# Editing a minibinder against a Vibrio monooxygenase

The target is a putative quinol monooxygenase from Vibrio.

Target sequence: MSNINIIATLHTSAFSKESVRTAMKTVESLSRLEDGCIKYDLYEISEEFKGLPSTGGDFLVIETWKDQESLDRHAKSEHFLNLVSKFNEEELKITVQIINKLK

Starting binder: MKKKLSKKEANKKAEEMLGKLAEGVLKMGKMVEEGKKPEEAEEEYEEFIKNSHELYKFVLEQIAEEDKEMFKVKTEGLRVAFFALYDELLLQSQ

A model of the two together, with the target as the first chain:
């Protein structure tokens, strides 16, 4: 059984960015307390580096979960469901990538 | 015919809608002071969400371009305050 590594990218609007920042600090804190959460680190995405284009988005979470069961529990957690209830699709869009280290 | 609001009428309406959001922030602050649980605040939470989205839509549709940023900033400030208070209830319940 290998861990599940996730990159979650959050897209906000100018109208919602600071509200999302506030809400995500709570999600980070509570997610780190979940059984099976190995890493849950929130980042703000900065501007382009030396002319290389950004993938876009305003915030990024780097996550590591012990297994699929732990990740499934996270998706049903009160703090995650509260996050998604706060914003409509114009205010917050989340994209997820499951990543694996190249062998 | 459905008449577009004048600039003055639209701004007055937006200020009234901001007042509703501010009342929500005050009520949530009181609930935090009283040690309420999140489930006890569900009605106020849902009402605030609805009211904030209605204001956002009203600003986009009715507020003159030069005034939109002011109302967006005020609305965002109230949303930040409200969510911080609601999340305090959530954290306290842990």
């Amino acid at each position: 059984m290998s861990n599940i590594n996730i990159i979650a990218t959050l897209h906000t609007s100018a109208f919602s960015k600071e509200s999302v920042r506030t809400a995500m600090k709570t999600v980070e804190s509570l997610s780190r307390l979940e059984d099976g959460c190995i890493k849950y680190d929130l980042y703000e995405i900065s501007e382009e580096f030396k002319g290389l284009p950004s993938t876009g988005g305003d915030f990024l979470v780097i996550e590591t979960w012990k297994d699929q069961e732990s990740l499934d529990r996270h998706a049903k957690s009160e703090h995650f469901l509260n996050l998604v209830s706060k914003f409509n699709e114009e205010e917050l869009k989340i994209t997820v990538q499951i990543i694996n280290k190249l062998k | 015919m459905k008449k577009k609001l004048s600039k003055k009428e639209a701004n007055k309406k937006a200020e009234e809608m901001l007042g509703k959001l501010a009342e929500g922030v005050l009520k949530m602050g009181k609930m935090v002071e009283e040690g309420k649980k999140p489930e006890e605040a569900e009605e106020e939470y849902e009402e605030f969400i609805k009211n904030s989205h209605e204001l956002y839509k009203f600003v986009l549709e009715q507020i003159a371009e030069e005034d939109k940023e002011m109302f967006k900033v005020k609305t965002e400030g109230l949303r930040v305050a409200f969510f911080a208070l609601y999340d305090e209830l959530l954290l306290q319940s842990q």

All structures and binding outcomes here are computed, and none has been checked by experiment.

## Around target Asn82 and Lys86

What would you expect from I49V with D87E, made on the starting binder as the first template? Binder Ile49 rests against target Lys86, while binder Asp87 forms a salt bridge with that lysine and a hydrogen bond with target Thr26.

Prediction: Expect much weaker binding. The mutant has no reliable bound position. Glutamate keeps the charge but may reach too far for these partners, and the smaller valine may give up packing.

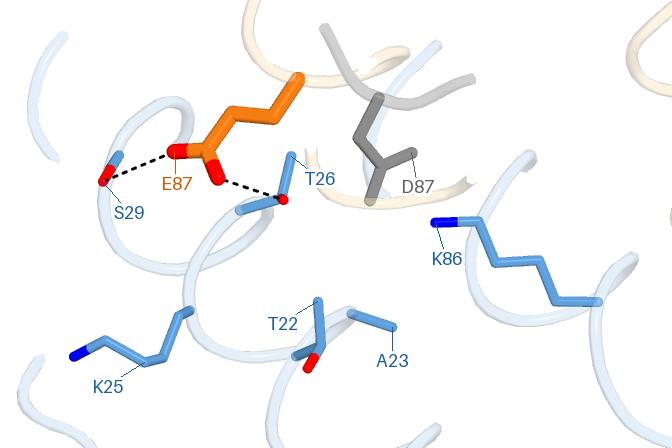
D87E near target Thr26 and Lys86, with the old side chain gray, the new one orange and target residues blue. These views use one predicted model apiece and draw its polar contacts as dashes; the text goes by what most predictions agree on, which may be fewer bonds.

Would Y45L with L90N hurt the binder's grip? Binder Tyr45 hydrogen-bonds to target Ser85 and the Asn82 backbone and leans on Lys86. Binder Leu90 lies against target Glu78.

Prediction: Yes, modelled binding weakens sharply, and the docking becomes uncertain. Polar asparagine may be a poor substitute for leucine's packing, though the two edits cannot be judged separately.

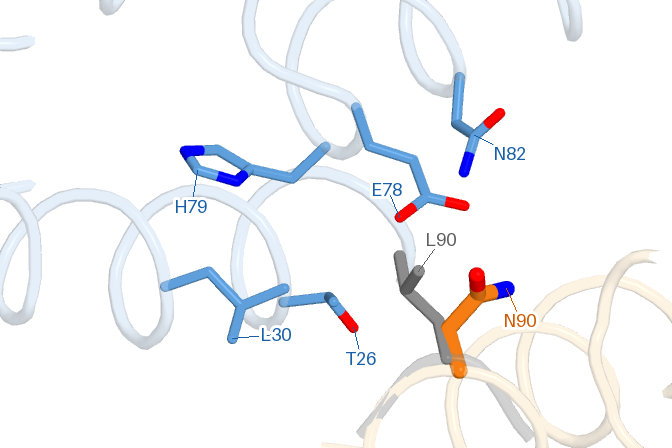
L90N, overlaid on the template's pose, near target Glu78 and Asn82.

Does P38K with I49W retain, exceed or fall short of the template's binding? Binder Pro38 only grazes target Glu78, and binder Ile49 meets target Lys86.

Prediction: It falls short in the calculation, with no trustworthy placement. Tryptophan may be too bulky beside the target lysine, or replacing proline may alter the binder's second helix.

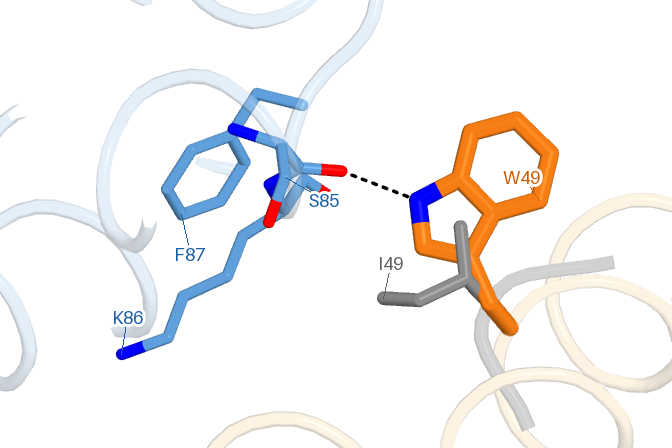
I49W beside target Ser85, Lys86 and Phe87.

Can I order R79L with F83Y without worrying about losing binding? Binder Arg79 forms a salt bridge with target Glu91, and binder Phe83 nestles among target Ser19, Lys86 and Phe87.

Prediction: No, predicted binding drops steeply, and no convincing complex forms. Leucine cannot pair with the acid, and tyrosine may push a hydroxyl into a spot better suited to a plain ring.

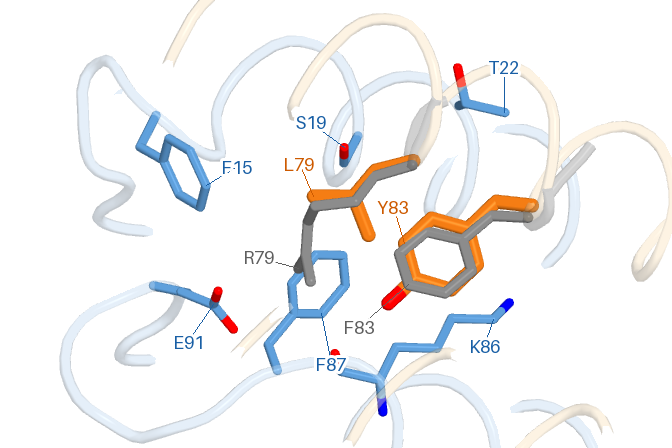
F83Y and R79L, overlaid on the template's pose, near target Ser19, Phe87 and Glu91.

What would you expect from E43K with Y45N? Binder Glu43 has no lasting contact with the target, whereas binder Tyr45 engages target Asn82, Ser85 and Lys86.

Prediction: Expect stronger binding, probably, and both edits enter the template. Asn45 only brushes target Asn82, but binder Tyr86 now packs against that residue and binder Asp87 hydrogen-bonds to it. A small polar side chain at 45 may let the third helix settle closer, although Lys43 could contribute indirectly.

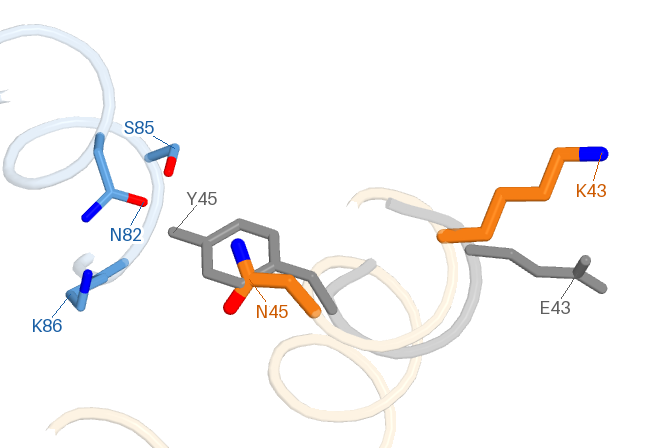
Y45N and E43K, with target Asn82, Ser85 and Lys86.

## Along the binder's third helix

Would R79H with L90V loosen the binder's hold? Binder Arg79 pairs with target Glu91, and binder Leu90 now touches both Glu78 and Asn82 on the target.

Prediction: Yes, the computed hold is far weaker, with no dependable pose. Histidine is shorter than arginine and mostly uncharged, so the salt bridge is probably lost. Valine also has less reach than leucine and suits helices less well.

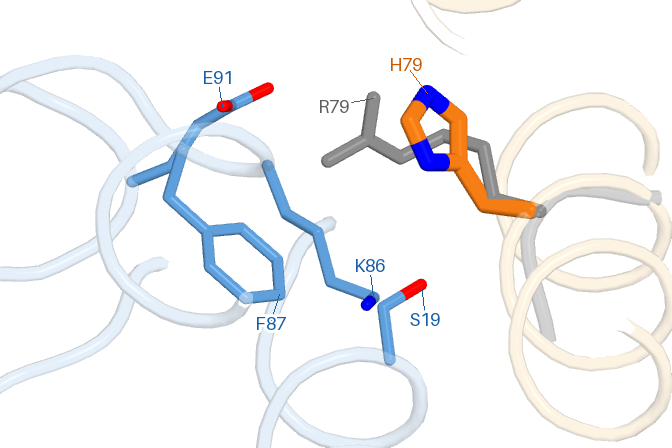
R79H, overlaid on the template's pose, near target Phe87 and Glu91.

Does R79N with Y86D match, beat or trail the template? Binder Arg79 supplies the charge opposite target Glu91, and binder Tyr86 covers target Asn82.

Prediction: Its modelled binding trails far behind, and its placement is unresolved. Both replacements are short, so they plausibly forfeit the charge pair and the ring's packing together.

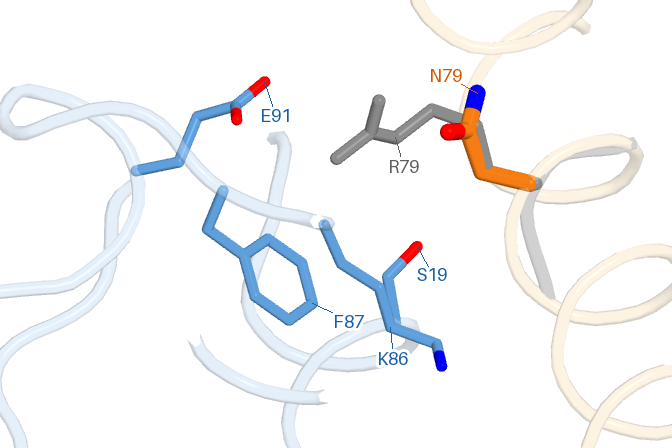
R79N, overlaid on the template's pose, near target Phe87 and Glu91.

Is Y86R with L90M safe to order? Binder Tyr86 and Leu90 both lie against target Asn82, and the leucine also reaches target Glu78.

Prediction: No, binding is expected to fall greatly. No clear docking emerges to explain why, but two flexible side chains may present a less well-shaped surface than a ring and a leucine.

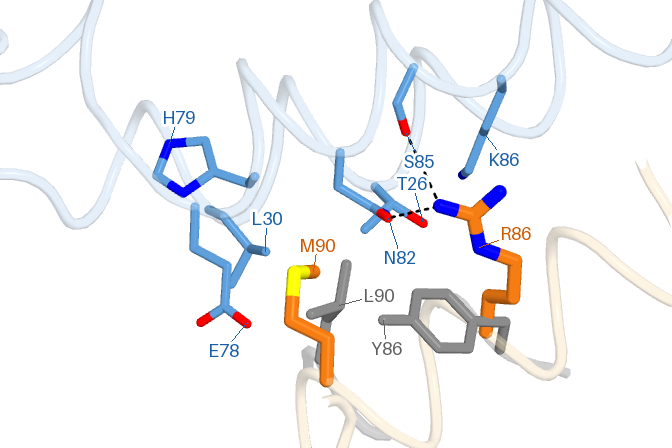
L90M and Y86R near target Glu78, Asn82 and Lys86.

What should happen with P38A and E76Y? Binder Pro38 skims target Glu78. Binder Glu76 sits against target Phe15, Ser16 and Glu18 and hydrogen-bonds to the backbone of Glu18 and Ser19.

Prediction: Expect far weaker binding, without a credible bound arrangement. A carboxylate suits the exposed backbone amides at the start of a target helix, and tyrosine probably cannot take over that role. The proline edit may add to the loss.

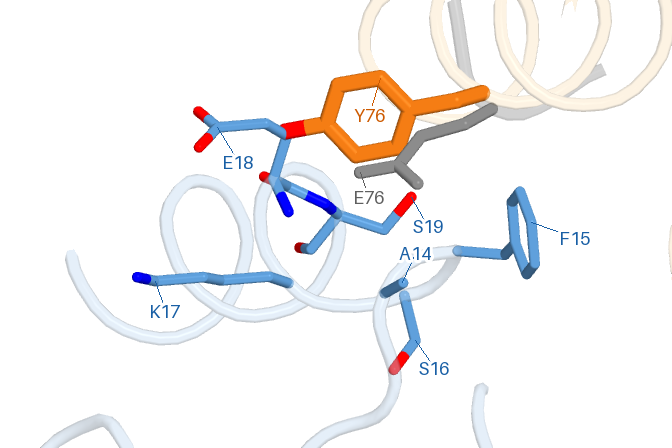
E76Y, overlaid on the template's pose, near target Phe15, Glu18 and Ser19.

Would Y86F with Q92R hurt the grip? Binder Tyr86 leans on target Asn82, while binder Gln92 has no regular target partner.

Prediction: No, the predicted grip improves, and both edits join the template. Phe86 keeps the contact with target Asn82, suggesting that the hydroxyl is dispensable, and Arg92 finds no steady partner. Binder Glu76 gains packing against target Ser19, while binder Tyr56 leaves target Phe15. These shifts do not reveal which edit helps.

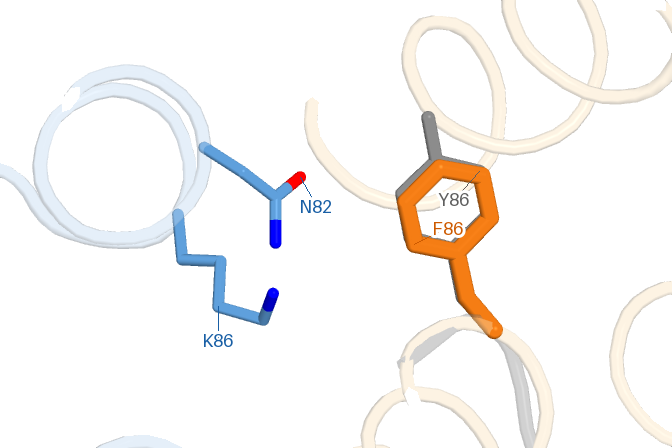
Y86F beside target Asn82 and Lys86.

Does F83N with F86L retain, exceed or fall short of the template's binding? Binder Phe83 contacts target Ser19, Lys86 and Phe87, and binder Phe86 contacts target Asn82.

Prediction: Computed binding falls far short, and the mutant cannot be placed with confidence. Removing both rings probably strips much of the packing from the middle of the interface.

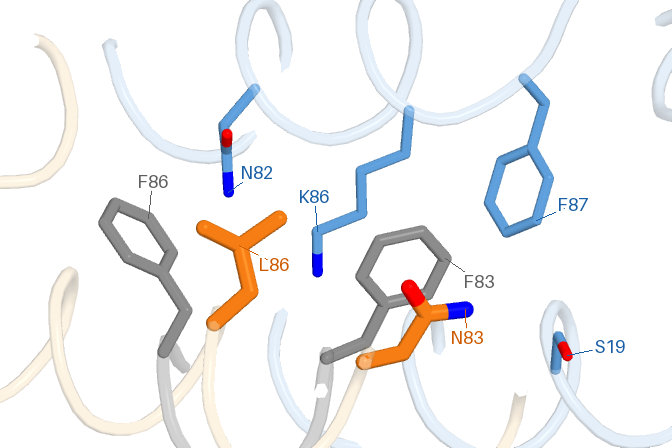
F83N and F86L with target Ser19, Asn82, Lys86 and Phe87.

Can I order F86S with L90F and count on keeping binding? Binder Phe86 rests on target Asn82, and binder Leu90 spans target Glu78 and Asn82.

Prediction: No, predicted binding drops. Phe90 keeps leucine's partners and adds target Leu30 and His79, but Ser86 makes no lasting contact, and binder Glu76 loses its packing with target Ser19. The extra bulk at 90 apparently does not make up for the missing ring at 86.

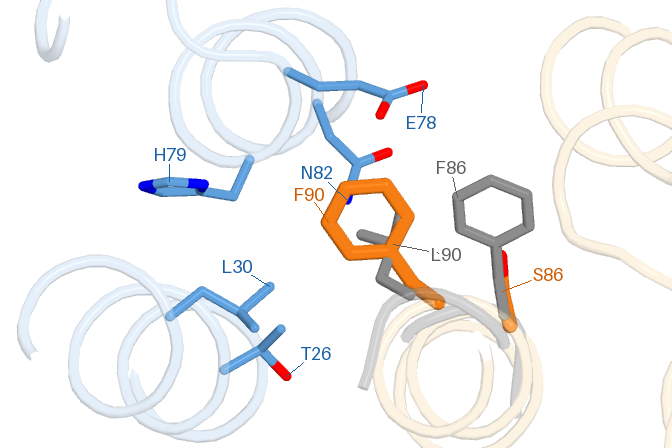
L90F and F86S near target Leu30, Glu78, His79 and Asn82.

## Target Phe15 and the edges of the site

What would you expect from K72R with L91E? Binder Lys72 lies along target Phe15, and binder Leu91 sits against target Thr26 and Leu30.

Prediction: Weaker binding is the likely result. Both new residues keep those partners, and binder Glu91 adds a hydrogen bond to target Thr26. Binder Glu76 picks up packing with target Glu18, while binder Glu69 leaves target Phe15. Placing a charge against nonpolar Leu30 may cost more than the new bond returns.

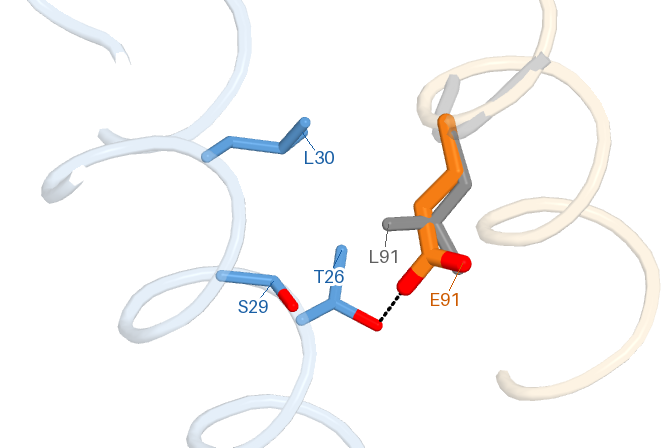
L91E beside target Thr26, Ser29 and Leu30.

Would E76R with Q94K weaken the hold? Binder Glu76 touches target Phe15 and Ser16 and hydrogen-bonds to Glu18 and Ser19. Binder Gln94 meets target Leu30 and Leu33.

Prediction: Yes, the modelled loss is large. Arg76 keeps only target Phe15, which also trades binder residues 69 and 72 for 56, 75 and 79. Lys94 stays on target Leu30 and gains a salt bridge with target Glu78, but this seems too little to offset the hydrogen bonds lost at 76.

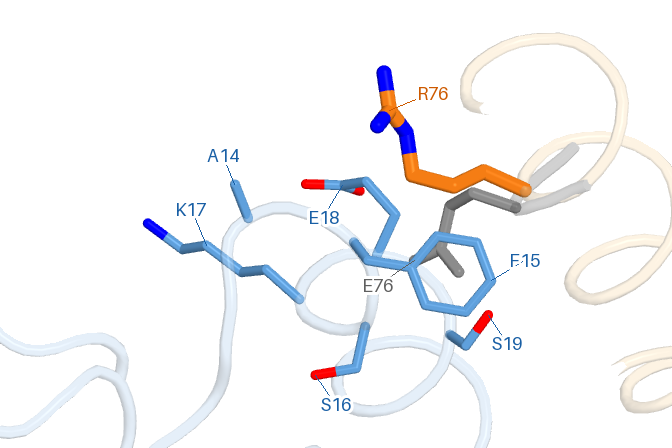
E76R near target Phe15, Ser16, Glu18 and Ser19.

Does H53L with Y56K equal, surpass or lag the template? Binder His53 hydrogen-bonds to target Glu91 and the Lys86 backbone and touches Phe87. Binder Tyr56 hardly reaches target Glu90.

Prediction: It lags far behind in predicted binding, with no settled pose. Leucine's side chain cannot make histidine's hydrogen bonds, a plausible cause, though the new lysine may also matter.

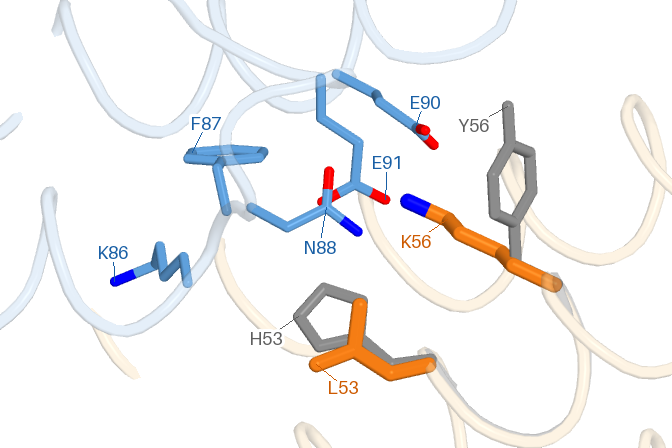
H53L and Y56K, overlaid on the template's pose, near target Lys86, Glu90 and Glu91.

Can I order E76R with F83I without risking binding? Binder Glu76 holds the backbone of target Glu18 and Ser19, and binder Phe83 fits between target Ser19, Lys86 and Phe87.

Prediction: No, expect a severe drop. The complex is too uncertain to read, but reversing the charge at 76 and removing the ring at 83 probably disturbs neighboring anchors.

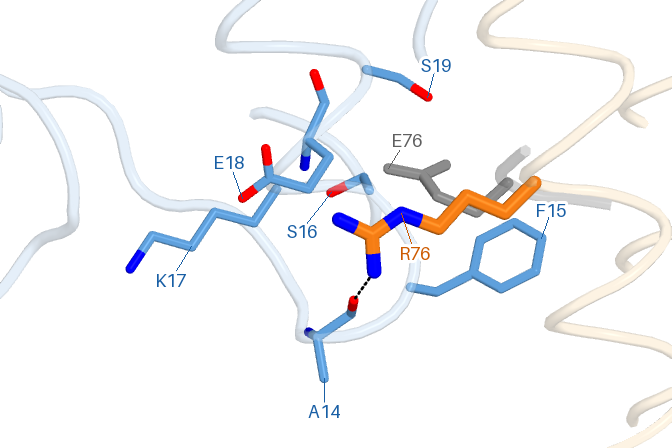
E76R with target residues Ala14 through Ser19.

What would you expect when E76R comes with V80I? Binder Glu76 hydrogen-bonds to target Glu18 and Ser19, and binder Val80 packs against the same residues.

Prediction: Expect much weaker binding. Arg76 touches only target Phe15, and Ile80 only target Ser19. Binder Tyr56 and Arg79 move onto Phe15 as binder Glu69 leaves it. Every mutant that replaces Glu76 fares badly, which points to its hydrogen bonds, although none changes it alone.

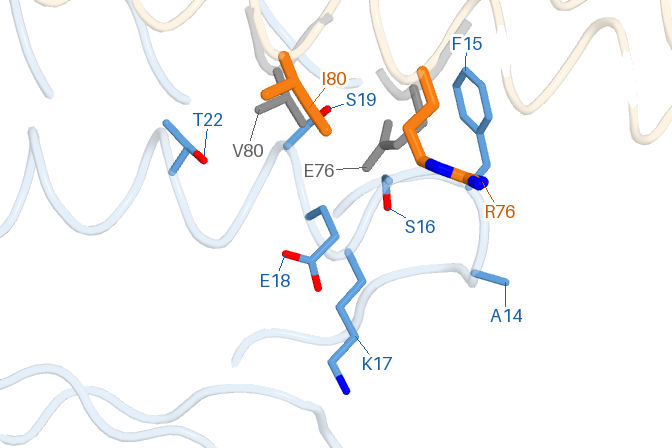
E76R and V80I near target Phe15, Glu18, Ser19 and Thr22.

Would Y56L with E69K hurt the grip? Binder Tyr56 makes only glancing contact with target Glu90, and binder Glu69 rests on target Phe15.

Prediction: No, computed binding improves, and both edits are kept. Leu56 just brushes target Glu91, and Lys69 stays against target Phe15. Lysine's long chain and positive charge may suit the aromatic ring, but the contacts change too little to explain the gain.

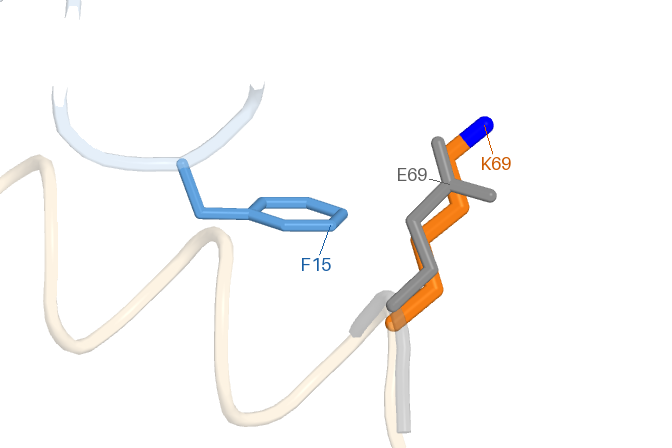
E69K beside target Phe15.

## The whole interface

The best design carries E43K, Y45N, Y56L, E69K, Y86F and Q92R. Its interface is confidently modelled, and its predicted binding is far better than the starting binder's.

Final sequence: MKKKLSKKEANKKAEEMLGKLAEGVLKMGKMVEEGKKPEEAEKENEEFIKNSHELLKFVLEQIAEEDKKMFKVKTEGLRVAFFALFDELLLRSQ

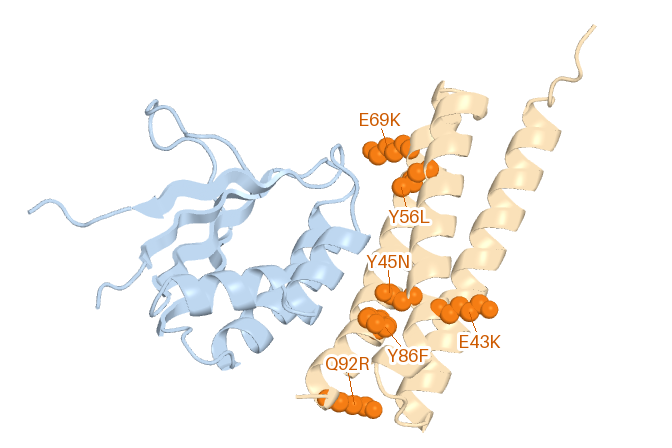
The final complex, with the target pale blue, the binder pale orange and side chains that differ from the start as orange spheres.

What does this target want from a binder? Because the edits come in pairs, preferences at single positions are inferences. The predictions favor keeping the binder's polar anchors: Glu76 against the backbone of target Glu18 and Ser19, Arg79 and His53 against target Glu91, and Asp87 among target Thr26, Asn82 and Lys86.

Around these, they favor well-fitted nonpolar side chains. Binder Phe83 lies against target Lys86 and Phe87, and binder Phe86 against target Asn82. Binder Ile49 meets target Lys86, Val80 meets target Ser19, Leu90 meets target Glu78, and Leu91 meets target Leu30. The edges allow more change, with a small polar asparagine at 45, which ends up hydrogen-bonded to target Asn82, a leucine at 56, and a lysine at 69 joining binder Lys72 and Val73 on target Phe15.

The predictions disfavor mutants that replace the anchors, remove the ring at 83 or 86, resize the side chain at 49 or 90, or put a charge at binder position 91. They favor preserving the existing hydrogen bonds and central packing over trading them for new contacts at the rim.